The starting design, a 90-residue minibinder, was modelled with its first strand and first helix against a LURP-one-related family protein from Streptococcus.

Target sequence: MKRFEIKQKFWSLAGKFDIKDDDGQLAYQVQGSFLRWPKEFTISDSQGRLVSHIKHHFRLLFPRFTVTFADGRQIIIQKKWSFLKARYDISDFGLKVAGDIWNMNFRLLDQRREVANIHQQWLKIPSTYHLEIADDQLTDLVISLVIAIDYVKSLESRNSSASS

Starting binder sequence: DELFDAELEVELEIDEDGNLVLDFIATFTYEDSNGNRHRVTGRKTFTIPYRLYEGFEDEDEIDELIEYFAKIYMLLFFLYMLAIIAARNQ

Backbone model:
């Protein structure tokens, strides 16, 4: 069982940030792209090895976000008429999502077995995501998924608060 | 990959005067009456003069400015593609 606490990010200010484990040791580093729009993010492990790449596919109608892992497997986040109805495709990993991904309150299931639990800690400032991961082999997947969802939420929050 | 939707990528440069040079690369995918998929690419360069963003304090303001141009271009590109598709179905 691995546990992480990830502070909700101010993505407008973050060109680069670290994810630390329970012991305070570097576990992942997230780096934003240079000279590309929309900005892309690369997640690397503590040794600098590629874990995943997050890309925002800017589209006229229905934005898509992909998380591409070093082995070529993908997570796809596809907006529909709202992100509450968005499709979250993690079928490359043989897992299902139960719960509310958009509100960061969900579980990952291997068939019927819970292998990860993600929830937002309401009373922390800044807001913090708590991750419980049953299998070390799923850590890269769960971290990358949570970071991607946090990024998507930050973009949606900006759009919702914009005045014309 | 989504049919009848346009996707945009933008490559950025900052020129010697501080202007933001945007290379827009738009793609549109559609399926014809025979079931064949077509992918069309449109390219356009925009330059945002430094004076339009010189007072910006964070990256979000620049991203919003780029997004403004991106939405306009994507709408025009989408309308152009609709016209091309209509002409080919004649």
């Amino acid at each position: 069982m691995k546990r992480f606490e990830i502070k909700q990010k101010f993505w407008s200010l973050a060109g680069k940030f670290d994810i630390k484990d329970d012991d305070g040791q570097l576990a992942y580093q997230v780096q934003g792209s240079f000279l590309r729009w929309p900005k892309e993010f690369t997640i690397s492990d503590s040794q600098g090895r590629l874990v995943s790449h997050i890309k925002h596919h800017f589209r006229l109608l229905f934005p898509r976000f992909t998380v591409t892992f070093a082995d070529g497997r993908q997570i796809i986040i596809q907006k529909k008429w709202s992100f509450l109805k968005a499709r979250y495709d993690i079928s490359d990993f043989g897992l299902k999502v139960a719960g509310d991904i958009w509100n960061m309150n969900f579980r990952l299931l291997d068939q019927r077995r819970e292998v990860a639990n993600i929830h937002q800690q309401w009373l922390k400032i800044p807001s913090t995501y708590h991750l419980e991961i049953a299998d070390d082999q799923l850590t890269d997947l769960v971290i990358s998924l949570v970071i991607a969802i946090d990024y998507v939420k930050s973009l949606e929050s900006r759009n919702s608060s914009a005045s014309s | 990959d989504e049919l009848f939707d346009a996707e945009l990528e933008v490559e950025l440069e900052i020129d010697e005067d501080g202007n933001l040079v945007l290379d827009f690369i738009a793609t549109f995918t559609y399926e014809d009456s025979n079931g064949n998929r077509h992918r069309v690419t449109g390219r356009k360069t925009f330059t945002i003069p430094y004076r339009l963003y010189e007072g910006f304090e964070d990256e979000d303001e620049i991203d919003e400015l780029i997004e403004y141009f991106a939405k306009i271009y994507m709408l025009l590109f989408f309308l152009y593609m609709l016209a091309i598709i209509a002409a080919r179905n004649q």

Binder residues 6, 8, 10 and 12 formed backbone hydrogen bonds with target Leu60, Phe58, Trp37 and Leu35, respectively. The helix covered the target's Trp37, Phe58 and Leu60, while acidic side chains paired with its Arg36, Lys39, Lys55 and Arg158. All structures and outcomes described here are computational predictions, untested by experiment. Each variant changed the binder and was compared with the baseline, the best design up to that point.

## Variant 1

Glu2Arg/Glu67Ser underperformed the starting design in silico. Glu2 had grazed target Arg59, whereas arginine found no stable partner, possibly through charge repulsion. Ser67 still lay against target Trp37, so the contacts left the cause uncertain.

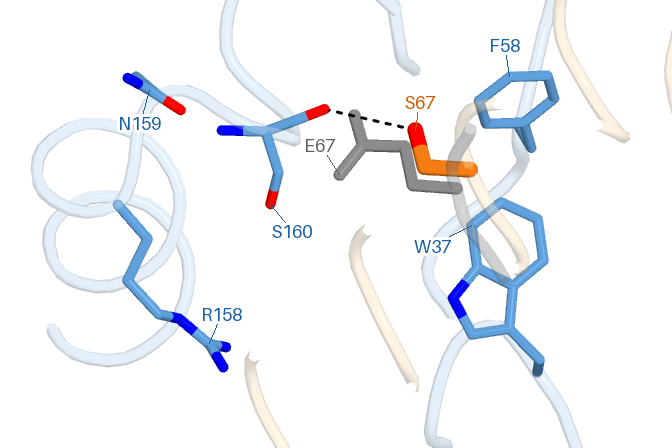
Glu67Ser near target Trp37, Phe58 and Arg158, with the old side chain gray, the new one orange and target residues blue. Dashes in these pictures mark polar contacts in a single prediction; the text follows the consensus of the predictions, so the two can differ.

## Variant 2

Glu59Asp/Ile66Val left computed binding essentially unchanged. The shorter Asp59 gave up the salt bridge to target Lys39, suggesting that it was dispensable, while Val66 maintained hydrophobic contact with target Trp37. The baseline stood.

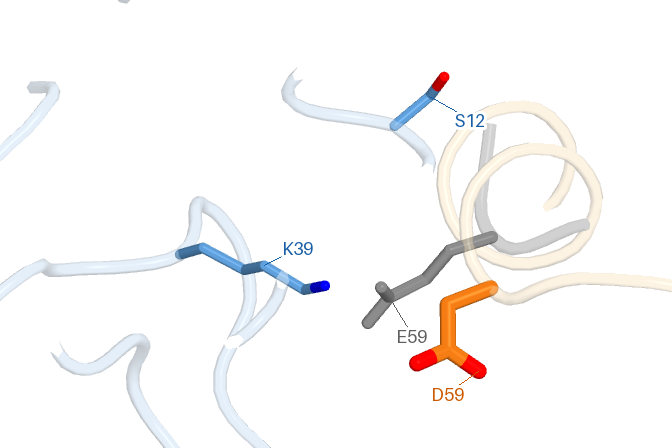
Glu59Asp beside target Ser12 and Lys39.

## Variant 3

Asp5Gln/Leu8Ser was predicted to bind worse. Gln5 lay closer against target Arg59 and hydrogen-bonded to the target backbone at Leu61. Ser8 retained its backbone bond with target Phe58 but lost leucine's packing against the ring, a plausible cost of placing a small polar group beside an aromatic one.

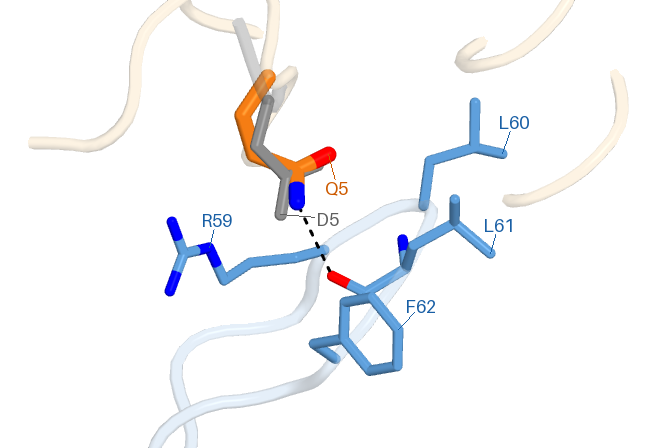
Asp5Gln alongside target residues Arg59 to Phe62.

## Variant 4

Val10Met/Glu11Lys/Asp58Ile produced a large predicted loss. No reliable binding arrangement emerged, so the new contacts were unknown. Val10 had paired with and packed against target Trp37, Glu11 had formed a salt bridge with target Arg36, and Asp58 had lacked a consistent partner. Reversing the charge beside Arg36 may have contributed.

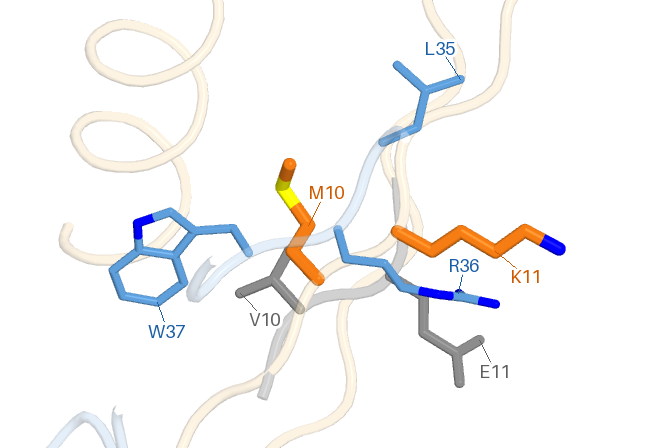
Val10Met and Glu11Lys with target Leu35, Arg36 and Trp37.

## Variant 5

With Asp60Glu/Glu67Gly, computed binding went up, and this variant became the baseline. The longer Glu60 kept the salt bridge to target Arg158, added packing against it and hydrogen-bonded to target Ser12. Gly67 only brushed target Trp37, against which glutamate had rested. Elsewhere, binder Glu2 paired with target Lys80 and Ile14 reached target Leu35, although Glu9 lost target Lys55. Neither change could be credited alone.

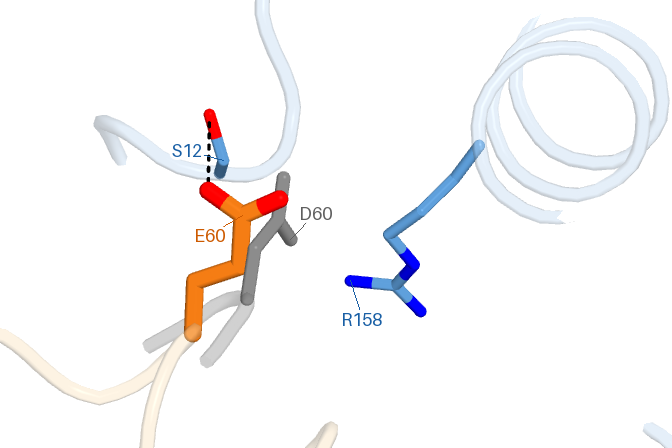
Asp60Glu with target Ser12 and Arg158.

## Variant 6

Leu8Phe/Met74Arg was computed to be unfavorable. Phe8 extended its packing from target Phe58 to Arg59 and Leu60. Arg74 pressed against target Phe58 and Leu60, which methionine had only skimmed, and hydrogen-bonded to the Arg59 backbone. The binder shifted, however, losing its Glu2 and Glu7 salt bridges. Added bulk and charge may have suited this hydrophobic patch poorly.

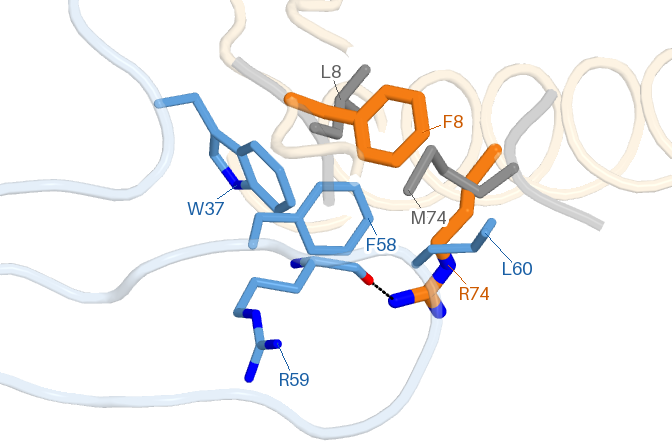
Leu8Phe and Met74Arg with target Trp37, Phe58, Arg59 and Leu60.

## Variant 7

Phe4Trp/Asp63Glu/Ile66Met underperformed by a wide margin in silico. In the baseline, Phe4 had lightly touched target Leu61, while Asp63 and Ile66 had lain against target Trp37, with Asp63 also hydrogen-bonded to it. All the replacements were larger, but no complex could be placed with confidence, leaving crowding a conjecture.

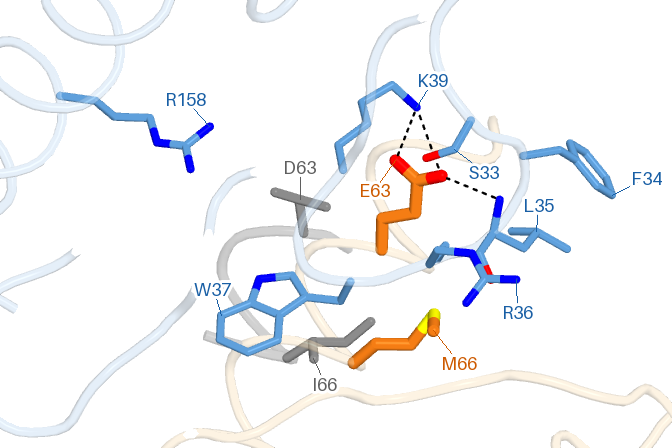
Asp63Glu and Ile66Met near target residues Ser33 to Trp37, Lys39 and Arg158.

## Variant 8

Computed binding fell sharply with Glu7Trp/Glu59Ile/Phe78Val. Trp7 still lay against target Arg59 but could not reproduce glutamate's salt bridge. Ile59 lost contact with target Lys39, and the smaller Val78 retained target Leu60 but not Leu61. The binder also moved, so electrostatic and packing losses may have compounded.

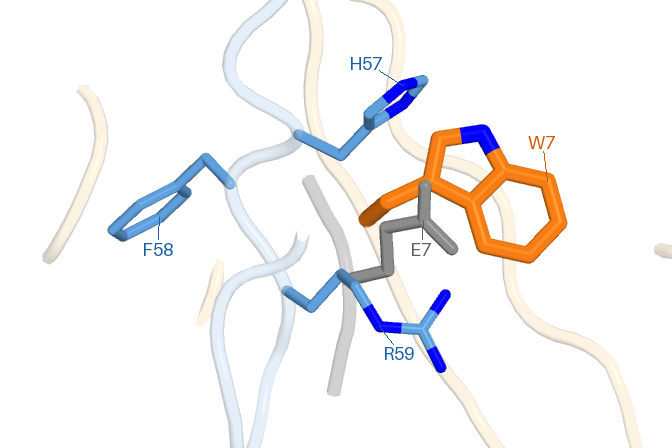
Glu7Trp beside target His57, Phe58 and Arg59.

## Variant 9

Asp1Ser/Glu60Asp was computed to be neutral, and the baseline was retained. Ser1 lost aspartate's marginal contacts with target Arg59 and Arg64. Asp60 kept the salt bridge to target Arg158 but no longer reached target Ser12, suggesting that glutamate's extra contacts did little to explain the earlier predicted gain.

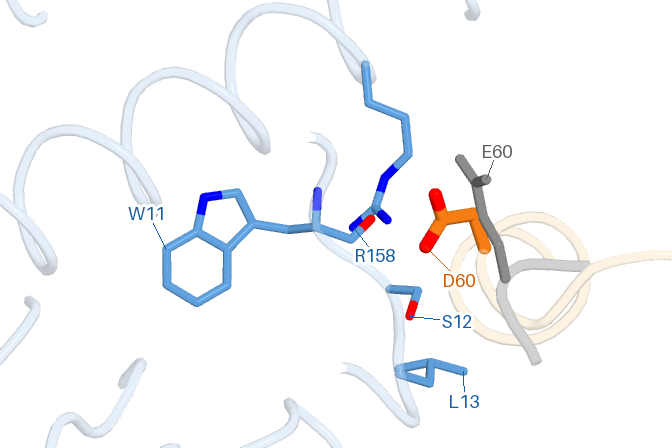
Glu60Asp near target Trp11, Ser12, Leu13 and Arg158.

## Variant 10

Glu2Gln/Ala6Leu/Ile14Val was predicted to bind about as well as the baseline. As the binder repositioned, residue 2 traded contacts with target Phe62 and Lys80 for a hydrogen bond to target Arg59. Leu6 added packing against target Leu60, whereas Val14 fell short of target Leu35. These effects may have cancelled, and none was carried forward.

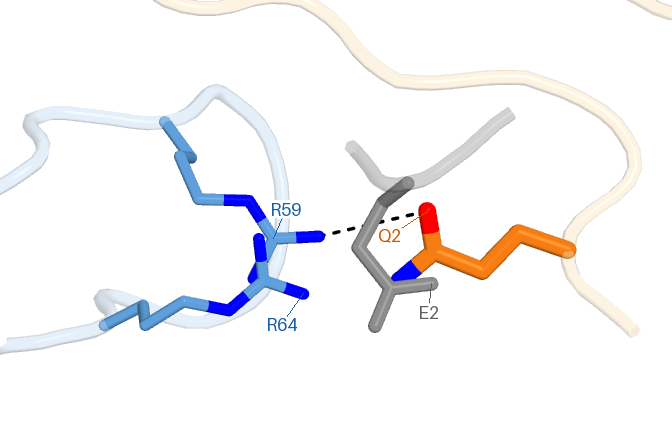
Glu2Gln with target Arg59 and Arg64, the old binder superimposed on the new pose.

## Variant 11

Phe4Val/Asp63Met was computed to be strongly unfavorable. Val4 lost the faint contact with target Leu61. Met63 packed against target Trp37 and Lys39 but lacked the hydrogen bond that Asp63 had made with Trp37. The binder shifted and its Asp5 left target Leu61, so both interface regions may have suffered.

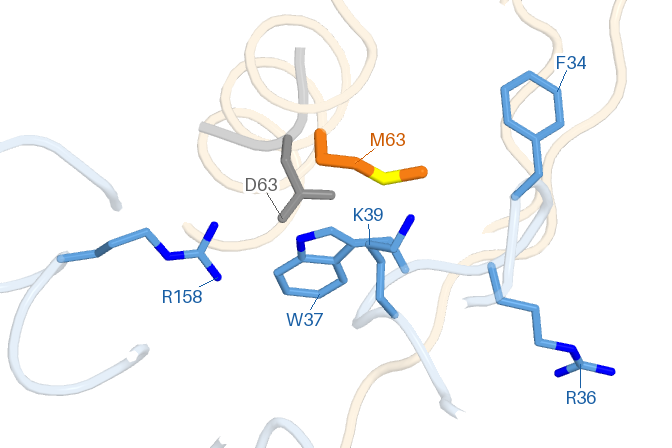
Asp63Met among target Phe34, Arg36, Trp37, Lys39 and Arg158.

## Variant 12

For Glu7Arg/Leu12Met/Glu60Tyr, the predicted loss was large. Arg7 replaced the salt bridge to target Arg59 with a close approach of like charges. Tyr60 kept contact with target Ser12 and Arg158 but exchanged the salt bridge for a hydrogen bond. Met12 extended from target Leu35 to Arg36 in a displaced complex. Poorer charge matching was a plausible explanation.

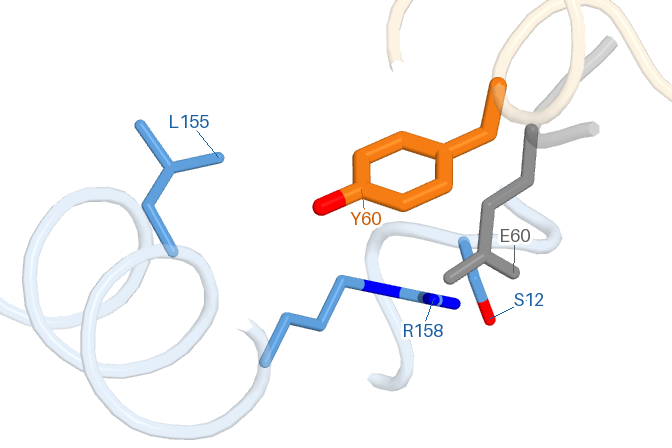
Glu60Tyr with target Ser12, Leu155 and Arg158.

## Variant 13

Ala6Ile/Leu8Val/Leu12Gly outperformed the baseline in silico and replaced it. Ile6 added packing against target Leu60, and Val8 packed against target Trp37 instead of Phe58, both preserving their backbone bonds. Gly12 gave up side-chain contact with target Leu35 but restored the backbone bond to it. The binder resettled, regaining the bridge from Glu9 to target Lys55 while losing those to Lys39 from Glu59 and to Lys80 from Glu2. Beta-branched residues favor strands and may have helped, although no change was isolated.

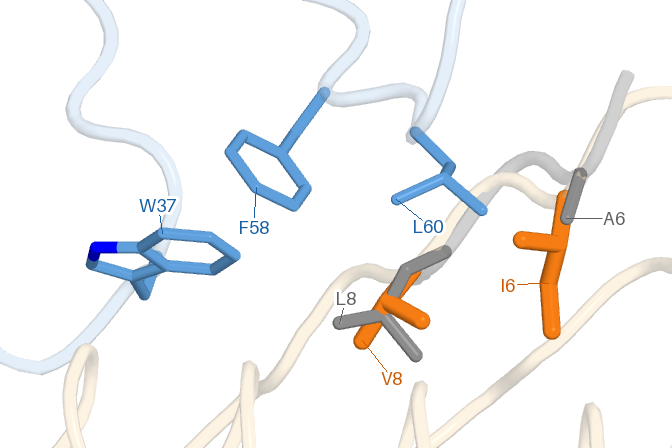
Ala6Ile and Leu8Val with target Trp37, Phe58 and Leu60.

## Variant 14

His38Gln/Asp63Glu made no appreciable difference to computed binding and was not retained. Binder residue 38 had no lasting target contact in either form. Glu63 preserved the salt bridge to target Lys39 but lost aspartate's contacts with target Phe34 and the Leu35 backbone, suggesting that either acid could serve in this arrangement.

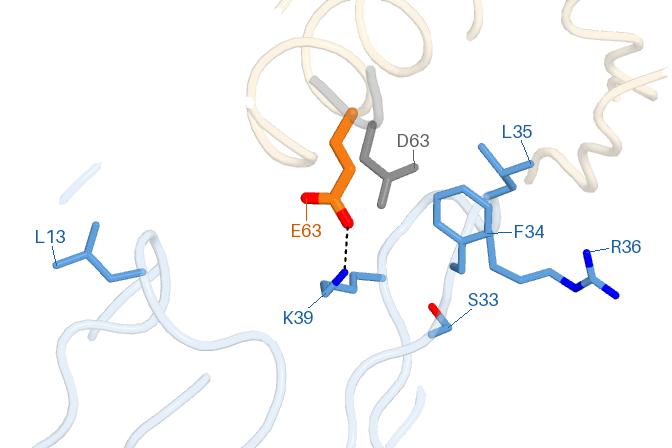
Asp63Glu near target Leu13, residues Ser33 to Arg36 and Lys39.

## Variant 15

Ile6Phe/Glu7Phe was predicted to bind much worse. Phe6 still touched target Leu60 but lost the backbone bond to it, while Phe7 lay against target His57 and forfeited the Arg59 salt bridge. Binder Asp5 also lost backbone contacts with target Leu60 and Leu61, suggesting that the rings disturbed strand pairing.

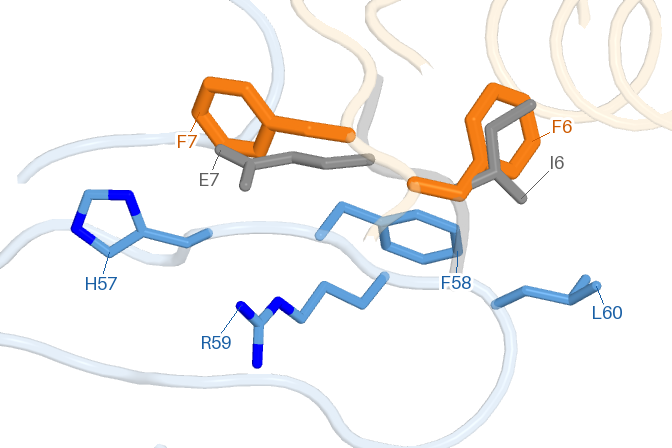
Ile6Phe and Glu7Phe alongside target residues His57 to Leu60.

## The resulting design and the target's preferences

Variant 13 was best overall, carrying Ala6Ile/Leu8Val/Leu12Gly/Asp60Glu/Glu67Gly. It was predicted to bind far better than the starting design, with a confidently modelled interface.

Final binder sequence: DELFDIEVEVEGEIDEDGNLVLDFIATFTYEDSNGNRHRVTGRKTFTIPYRLYEGFEDEEEIDELIGYFAKIYMLLFFLYMLAIIAARNQ

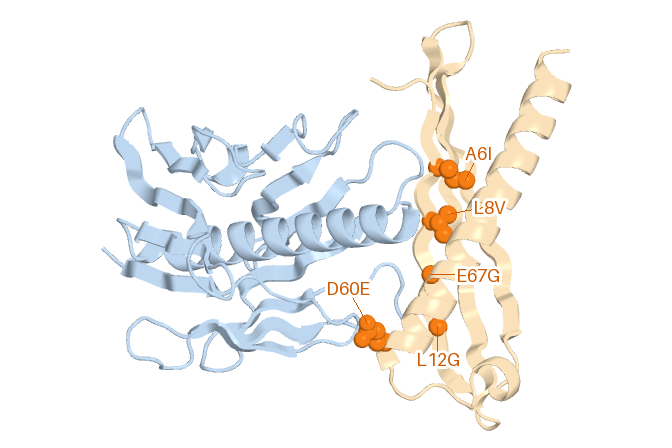
The final complex, with the target pale blue, the binder pale orange and side chains differing from the start as orange spheres.

The predictions favored a binder strand paired through its backbone with target Leu60, Phe58, Trp37 and Leu35. Aliphatic side chains suited binder positions 6, 8 and 10, and glycine was accommodated at 12. The intervening positions carried acids: Asp5 hydrogen-bonded to the target backbone from Leu60 to Phe62, while Glu7, Glu9 and Glu11 met target Arg59, Lys55 and Arg36. On the helix, an acid at 63 paired with target Lys39, and Ile62, Ile66, Ala70 and Met74 covered the hydrophobic surface of target Phe34, Leu35, Trp37, Phe58 and Leu60.

The predictions disfavored aromatic residues at binder positions 6 to 8, serine at 8, positive charges at 7, 11 and 74, and replacing Phe4 or the acids at 60 and 63 with dissimilar residues. Because changes were always combined, these cautions remained inferences, but the overall pattern favored intact backbone pairing, modestly sized hydrophobic groups and acids facing the target's basic residues.